The starting design was a 94-residue minibinder that laid two helices against the MD-2-related lipid-recognition domain-containing protein of Glossina, the tsetse fly. All the structures and binding changes you will meet here were predicted by computer, and none was measured in the lab.

The target sequence: MKQFVFFILIWGYLVNCTVNGLQFTDCGSKTGKFTSVYVSDCDTTKHECILKRDSNVTIIIDFTLAENVNAVKTVVHGKVMGVEMPFNLQNPDACIGSGLICPLSKTEIYVYTAVLPVLKAYPKVNVIVKWELKDEHDEDIVCVEIPAKIQ

The starting binder sequence: SELEQLKTAIQQIIDLIEQVEDLYRELKVALAENKRMLKSASSGADKAEIEQKIRNDKNGLAFLALMKKKLKVLLKEVKEYYREVKAEVARANQ

Picture two neighboring patches on the target. One was a mostly hydrophobic stretch, largely strand, from Val80 to Phe87. The other was a loop from Leu119 to Lys124, leading into Val125.

The binder's first helix mainly followed that loop. Its Leu16, Gln19 and Leu23 gathered around the target's Pro123, while its Ile13 and Leu27 reached the target's Met81 and Ala121, respectively. The second helix ran along the strand, where binder residues Phe63, Leu66, Met67 and Lys70 all touched the target's Met85, and binder Leu74 rested on the target's Val83. Each design that follows was made by substitution in the binder, starting from the best design so far.

## Design 1: position 19

Changing glutamine 19 to methionine was predicted to make the design bind worse than the start. The glutamine had both lain against the target's Pro123 and hydrogen-bonded to the backbone of its Lys124. Methionine kept the proline contact but lost the bond, and binder Leu16 slipped off the target's Pro123 and Val125. That suggests the bond helped hold this part of the helix in place.

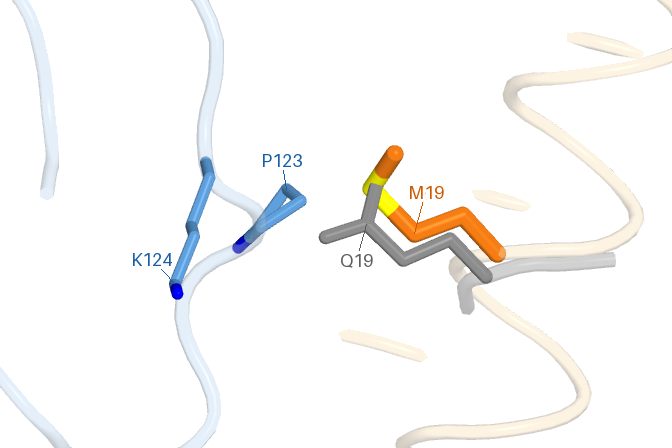
Glutamine 19 to methionine beside target Pro123 and Lys124, with the old side chain in gray, the new one in orange and target residues in blue. In every panel, a dashed line is a polar contact in that particular model; the description keeps to bonds found in a majority of the models.

## Design 2: position 16

With leucine 16 to phenylalanine, the design scored far below the start. The ring kept leucine's contacts with the target's Pro123 and Val125 and added Val80 and Met81. But notice the neighbors: binder Ile13 lost the target's Met81, and binder Met67 lost its Val80. The larger side chain seems to have taken its new contacts at their expense.

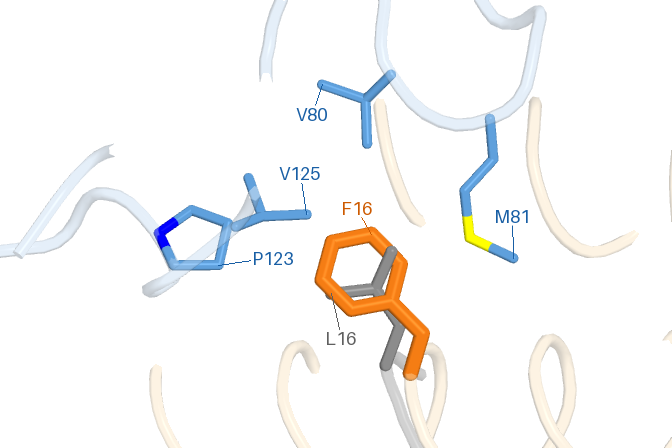
Leucine 16 to phenylalanine, among target Val80, Met81, Pro123 and Val125.

## Design 3: position 70

On the second helix, lysine 70 to asparagine had a negative predicted effect. Both side chains touched the target's Val83 and Met85, but only lysine hydrogen-bonded to the backbone of Glu84 between them. Asparagine can donate such a bond too, so it was probably just too short to reach.

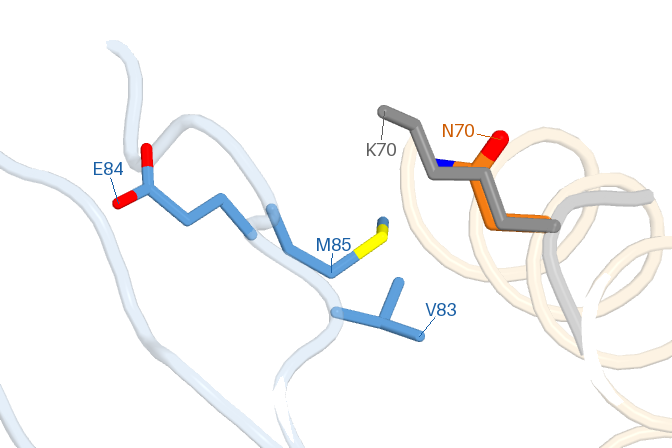
Lysine 70 to asparagine, with target Val83, Glu84 and Met85.

## Design 4: position 12

The substitution of glutamine 12 to methionine was predicted to be neutral. Glutamine had only grazed the target's Met81, whereas methionine settled against it. This extra hydrophobic contact brought no clear benefit, and the start remained the best design so far.

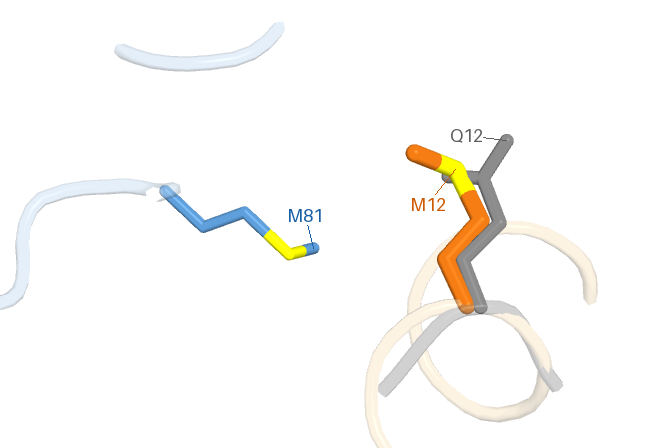
Glutamine 12 to methionine, next to target Met81.

## Design 5: positions 13, 64 and 67

Three substitutions came together here, isoleucine 13 to valine, leucine 64 to serine and methionine 67 to phenylalanine, and the set was computed to be unfavorable. The shorter Val13 nearly lost touch with the target's Met81, and Ser64 only brushed its Ala121. Phe67 kept methionine's partners and added the target's Val83, while binder Leu74 and Tyr81 picked up contacts near the target's amino terminus. Looser packing on Met81 may have outweighed those gains, but we cannot single out one substitution.

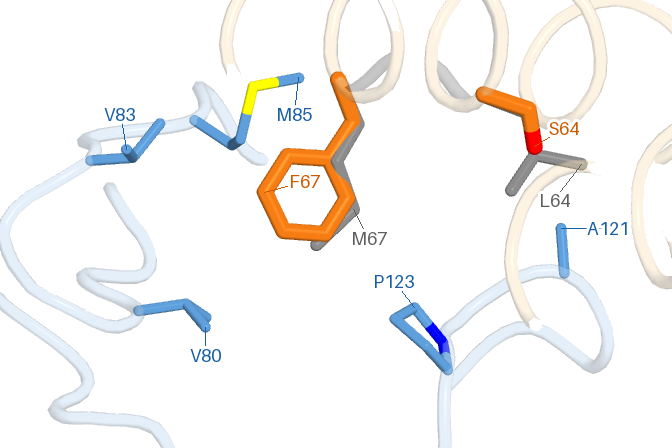
Methionine 67 to phenylalanine and leucine 64 to serine, with target Val80, Val83, Met85, Ala121 and Pro123.

## Design 6: position 2

A design carrying glutamate 2 to phenylalanine scored about level with the start. Trading a charge for an aromatic ring is a big chemical change, but neither side chain made lasting contact with the target, which is presumably why it mattered so little.

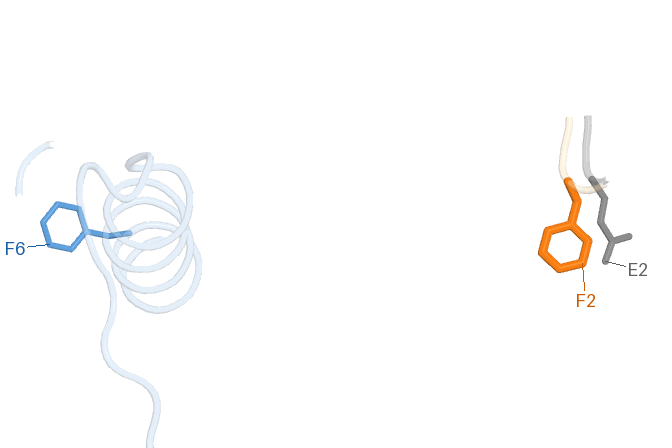
Glutamate 2 to phenylalanine, with target Phe6.

## Design 7: position 8

For threonine 8 to tyrosine, the predicted effect was negligible. Neither residue held on to the target. Elsewhere, binder Val20 came against the target's Pro123 and binder Tyr81 against its Val5, without any clear advantage.

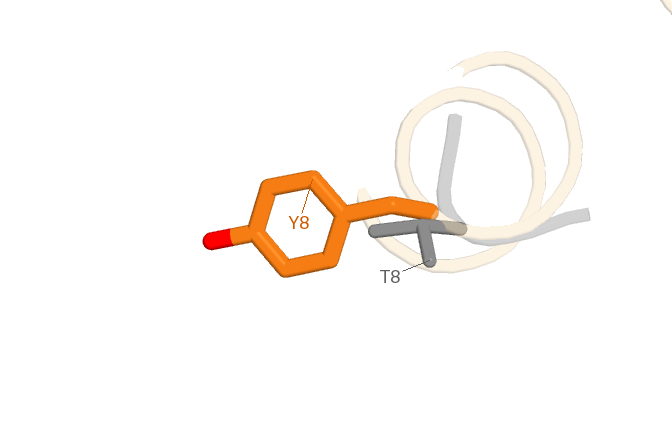
Threonine 8 to tyrosine, with no target residue near enough to draw.

## Design 8: position 81

Changing tyrosine 81 to aspartate left predicted binding about where it was. This binder position lay farther along the second helix than the residues gripping the strand, and neither the ring nor the acid had a steady partner on the target.

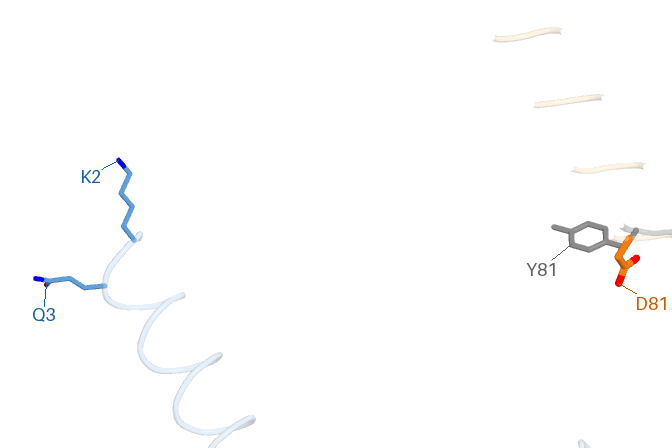
Tyrosine 81 to aspartate, with target Lys2 and Gln3.

## Design 9: position 23

Leucine 23 to proline was predicted to be strongly deleterious. Leucine had rested on the target's Pro123. The new residue touched the target's Ala121 and Tyr122 as well, but the whole binder shifted. Although a few contacts formed, including a hydrogen bond from binder Gln52 to target Gln90, binder Leu16 and Gln19 lost their packing against Pro123, and binder Ile13 left the target's Met81. Proline lacks the backbone hydrogen that a helix relies on, so a distorted first helix is a likely cause.

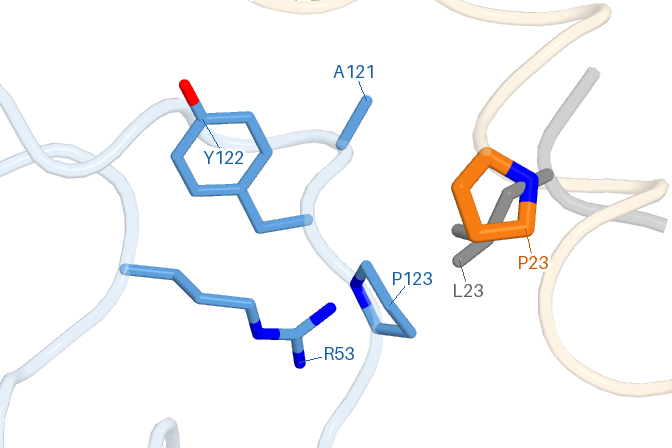
Leucine 23 to proline, with target Arg53, Ala121, Tyr122 and Pro123.

## Design 10: positions 16, 63 and 64

Combining leucine 16 to glutamine, phenylalanine 63 to methionine and leucine 64 to valine gave a design predicted to bind far worse. It could not be placed reliably on the target, so we have only the old contacts to reason from. Leu16 had covered the target's Pro123 and Val125, and Phe63 its Met85, Phe87 and Tyr122, while Leu64 had been marginal. Making the first polar and removing the ring from the second may have loosened both helices at once.

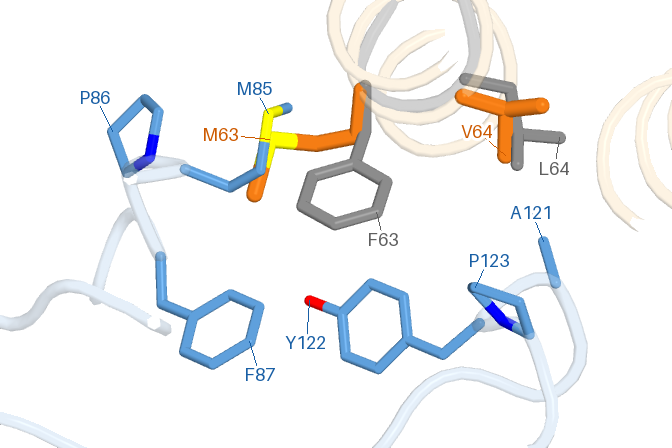
Phenylalanine 63 to methionine and leucine 64 to valine, laid onto the earlier design's pose, with target Met85, Pro86, Phe87, Ala121, Tyr122 and Pro123.

## Design 11: positions 19, 64 and 77

Glutamine 19 to arginine, leucine 64 to glutamate and glutamate 77 to glutamine together scored far below the start. No trustworthy arrangement of the complex emerged. Of the three original residues, only Gln19 had been firmly engaged, so disturbing its bond to the target's Lys124 backbone is a plausible cause. That would agree with design 1, although the other substitutions may have contributed.

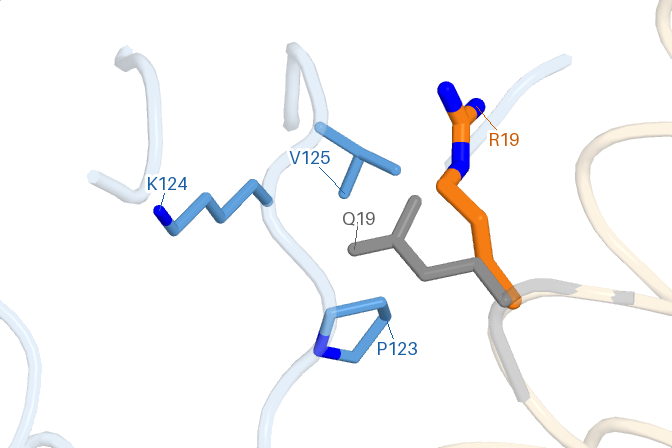
Glutamine 19 to arginine, with target Pro123, Lys124 and Val125.

## Design 12: positions 16, 66 and 77

When leucine 16 to valine, leucine 66 to valine and glutamate 77 to aspartate were combined, the predicted effect was negative. Each valine lost a partner: Val16 kept the target's Val125 but not Pro123, and Val66 kept the target's Met85 but not Pro86. Position 77 stayed out of contact. Binder Val20 did meet the target's Pro123, but apparently could not make up for the shorter reach of the two new valines.

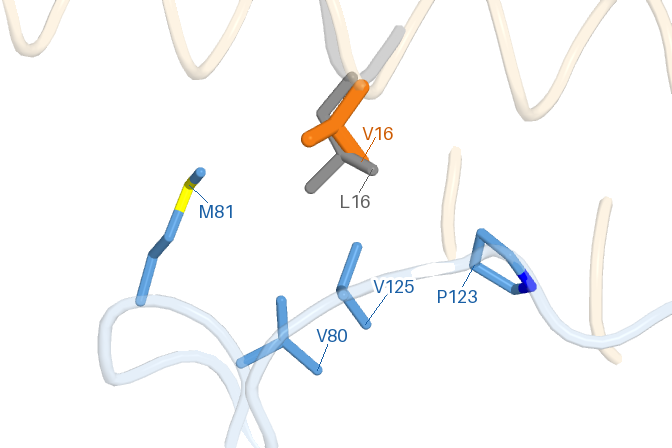
Leucine 16 to valine, with target Val80, Met81, Pro123 and Val125.

## Design 13: position 63

With phenylalanine 63 to tryptophan, the design was predicted to bind better than the start. Tryptophan kept the contacts with the target's Met85 and Tyr122, traded its Phe87 for Pro123, and added a hydrogen bond to the backbone of its Pro86. The indole ring offers both a broad surface and an NH donor, which phenylalanine lacks. Together these probably outweighed two lost contacts, binder Leu66 with target Pro86 and binder Lys70 with target Met85. This became the best design so far, and Trp63 was carried forward.

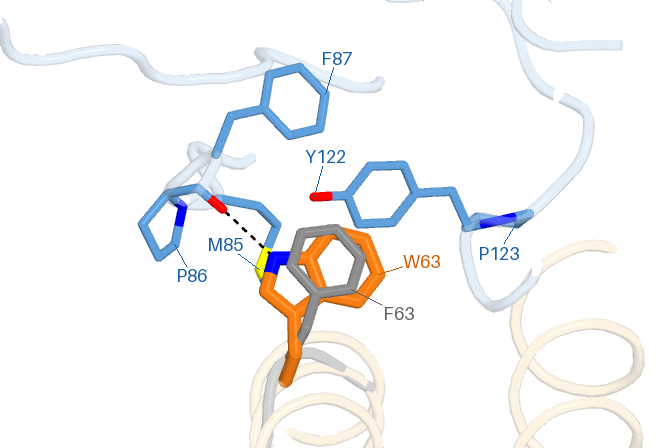
Phenylalanine 63 to tryptophan, among target Met85, Pro86, Phe87, Tyr122 and Pro123.

## Design 14: positions 9, 66 and 70

Adding alanine 9 to valine, leucine 66 to valine and lysine 70 to tryptophan was computed to be highly unfavorable. The binder's position became too uncertain to read new contacts. Beforehand, Ala9 had skimmed the target's Met81, Leu66 had lain on its Met85, and Lys70 had touched its Val83 and bonded to its Glu84 backbone. Design 3 makes the loss of lysine a reasonable suspect, though this combination cannot isolate it.

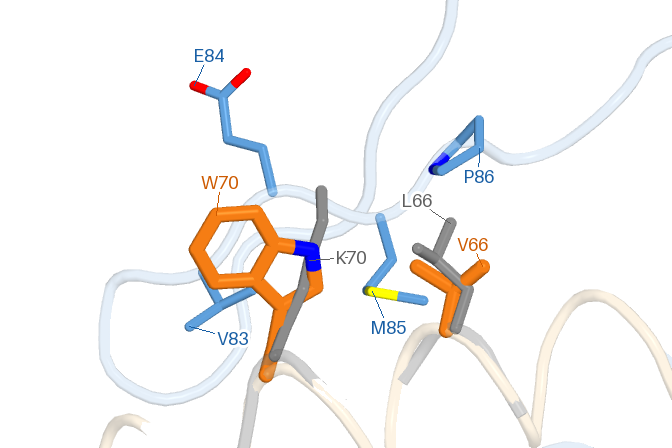
Lysine 70 to tryptophan and leucine 66 to valine, with target Val83, Glu84, Met85 and Pro86.

## Design 15: position 81

Tyrosine 81 to aspartate, now made alongside Trp63, was predicted to be neutral against the best design so far. As in design 8, neither side chain engaged the target consistently, and the substitution was not kept.

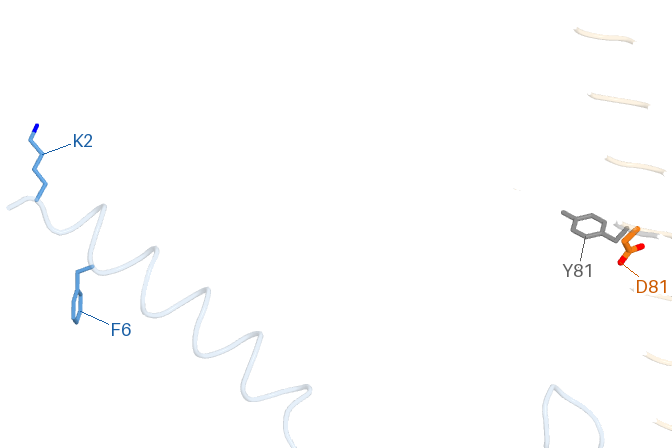
Tyrosine 81 to aspartate, with target Lys2 and Phe6.

## Design 16: position 30

The design with alanine 30 to aspartate scored about the same as the best design so far. Alanine had had no steady partner, whereas aspartate formed a salt bridge with the target's Lys120. A few contacts also appeared elsewhere, including binder Leu64 against target Ala121. Why no gain? Perhaps the charge pair repaid little more than the cost of shedding water. The Trp63 design stayed in place.

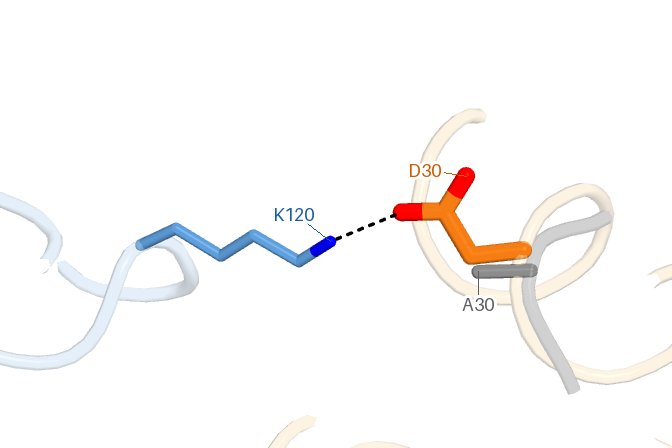
Alanine 30 to aspartate, beside target Lys120.

## Design 17: position 5

Changing glutamine 5 to isoleucine made no appreciable difference to predicted binding. Neither residue found a lasting contact. As at position 2, a more hydrophobic side chain near the beginning of the binder seemed to have nothing to settle against.

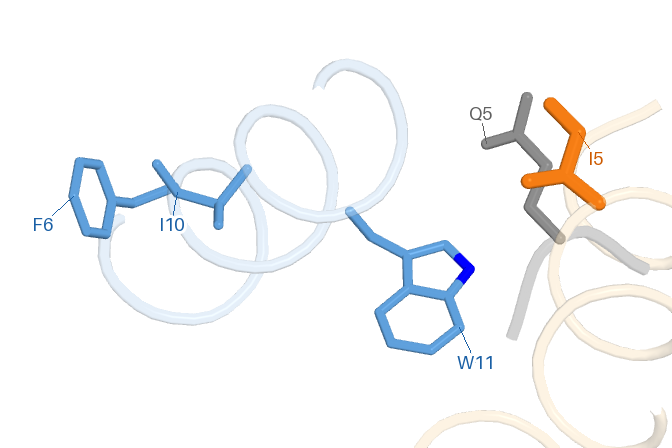
Glutamine 5 to isoleucine, with target Phe6, Ile10 and Trp11.

## Design 18: positions 27, 30 and 64

Leucine 27 to threonine, alanine 30 to aspartate and leucine 64 to aspartate together scored far above the best design so far, and all three were kept. In the Trp63 design, both leucines had hardly reached the target's Ala121. Now Thr27 and Asp64 sat against it, and Asp30 formed its salt bridge with the target's Lys120. Binder Asn56, Trp63 and Leu66 gained the target's Leu119, Phe87 and Pro86, respectively, although binder Met67 lost its contact with target Pro123.

One reading is that smaller, polar side chains let the target's loop nestle closer, with the added negative charge suiting its lysines. But remember that Asp30 alone was neutral, and the other two substitutions were never tried separately. The credit belongs to the combination.

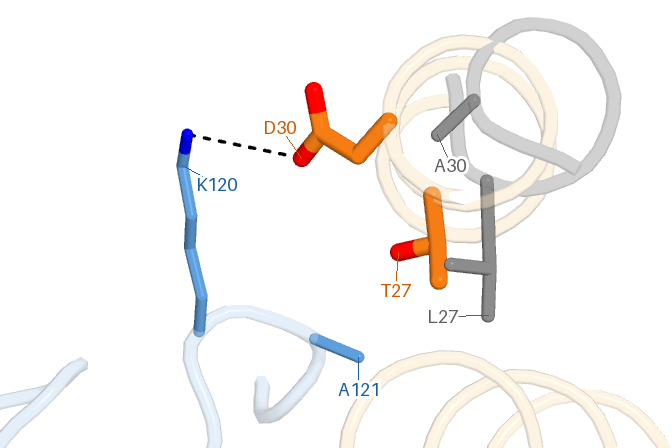
Leucine 27 to threonine and alanine 30 to aspartate, with target Lys120 and Ala121.

## What the predictions favor

Design 18 was the best overall, and was predicted to bind far better than the start. It differed by Thr27, Asp30, Trp63 and Asp64, and its interface was modelled with confidence.

Its sequence: SELEQLKTAIQQIIDLIEQVEDLYRETKVDLAENKRMLKSASSGADKAEIEQKIRNDKNGLAWDALMKKKLKVLLKEVKEYYREVKAEVARANQ

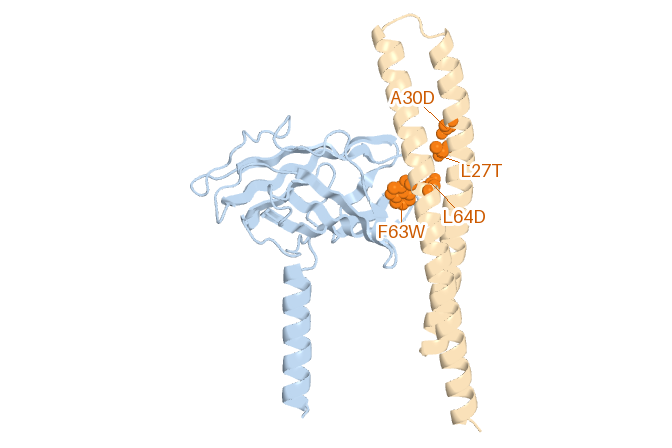
The whole final complex, with the target in pale blue, the binder in pale orange and side chains that differ from the start as orange spheres.

So what does this target want from a binder? On the first helix, the predictions favor aliphatic side chains at 16, 20 and 23 around the target's Pro123, with Ile13 against its Met81. Leucine suited position 16 best, since every design with a larger, smaller or polar residue there scored lower, though only the larger was tried alone. On the second helix, they favor tryptophan at 63, spanning both target patches, with hydrophobic Leu66, Met67 and Leu74 along the target's strand.

They also favor side chains that can hydrogen-bond to the target's backbone: binder Gln19 to target Lys124, binder Trp63 to target Pro86, and binder Lys70 to target Glu84. Facing the target's Lys120 and Ala121, they prefer the compact polar set of Thr27, Asp30 and Asp64, taken together.

The predictions argue against putting proline at 23, crowding position 16, trimming the hydrophobic side chains that carry the interface, or giving up those backbone bonds. They offer little reason to change binder positions 2, 5, 8, 12 or 81, where the substitutions tried left predicted binding essentially as it was.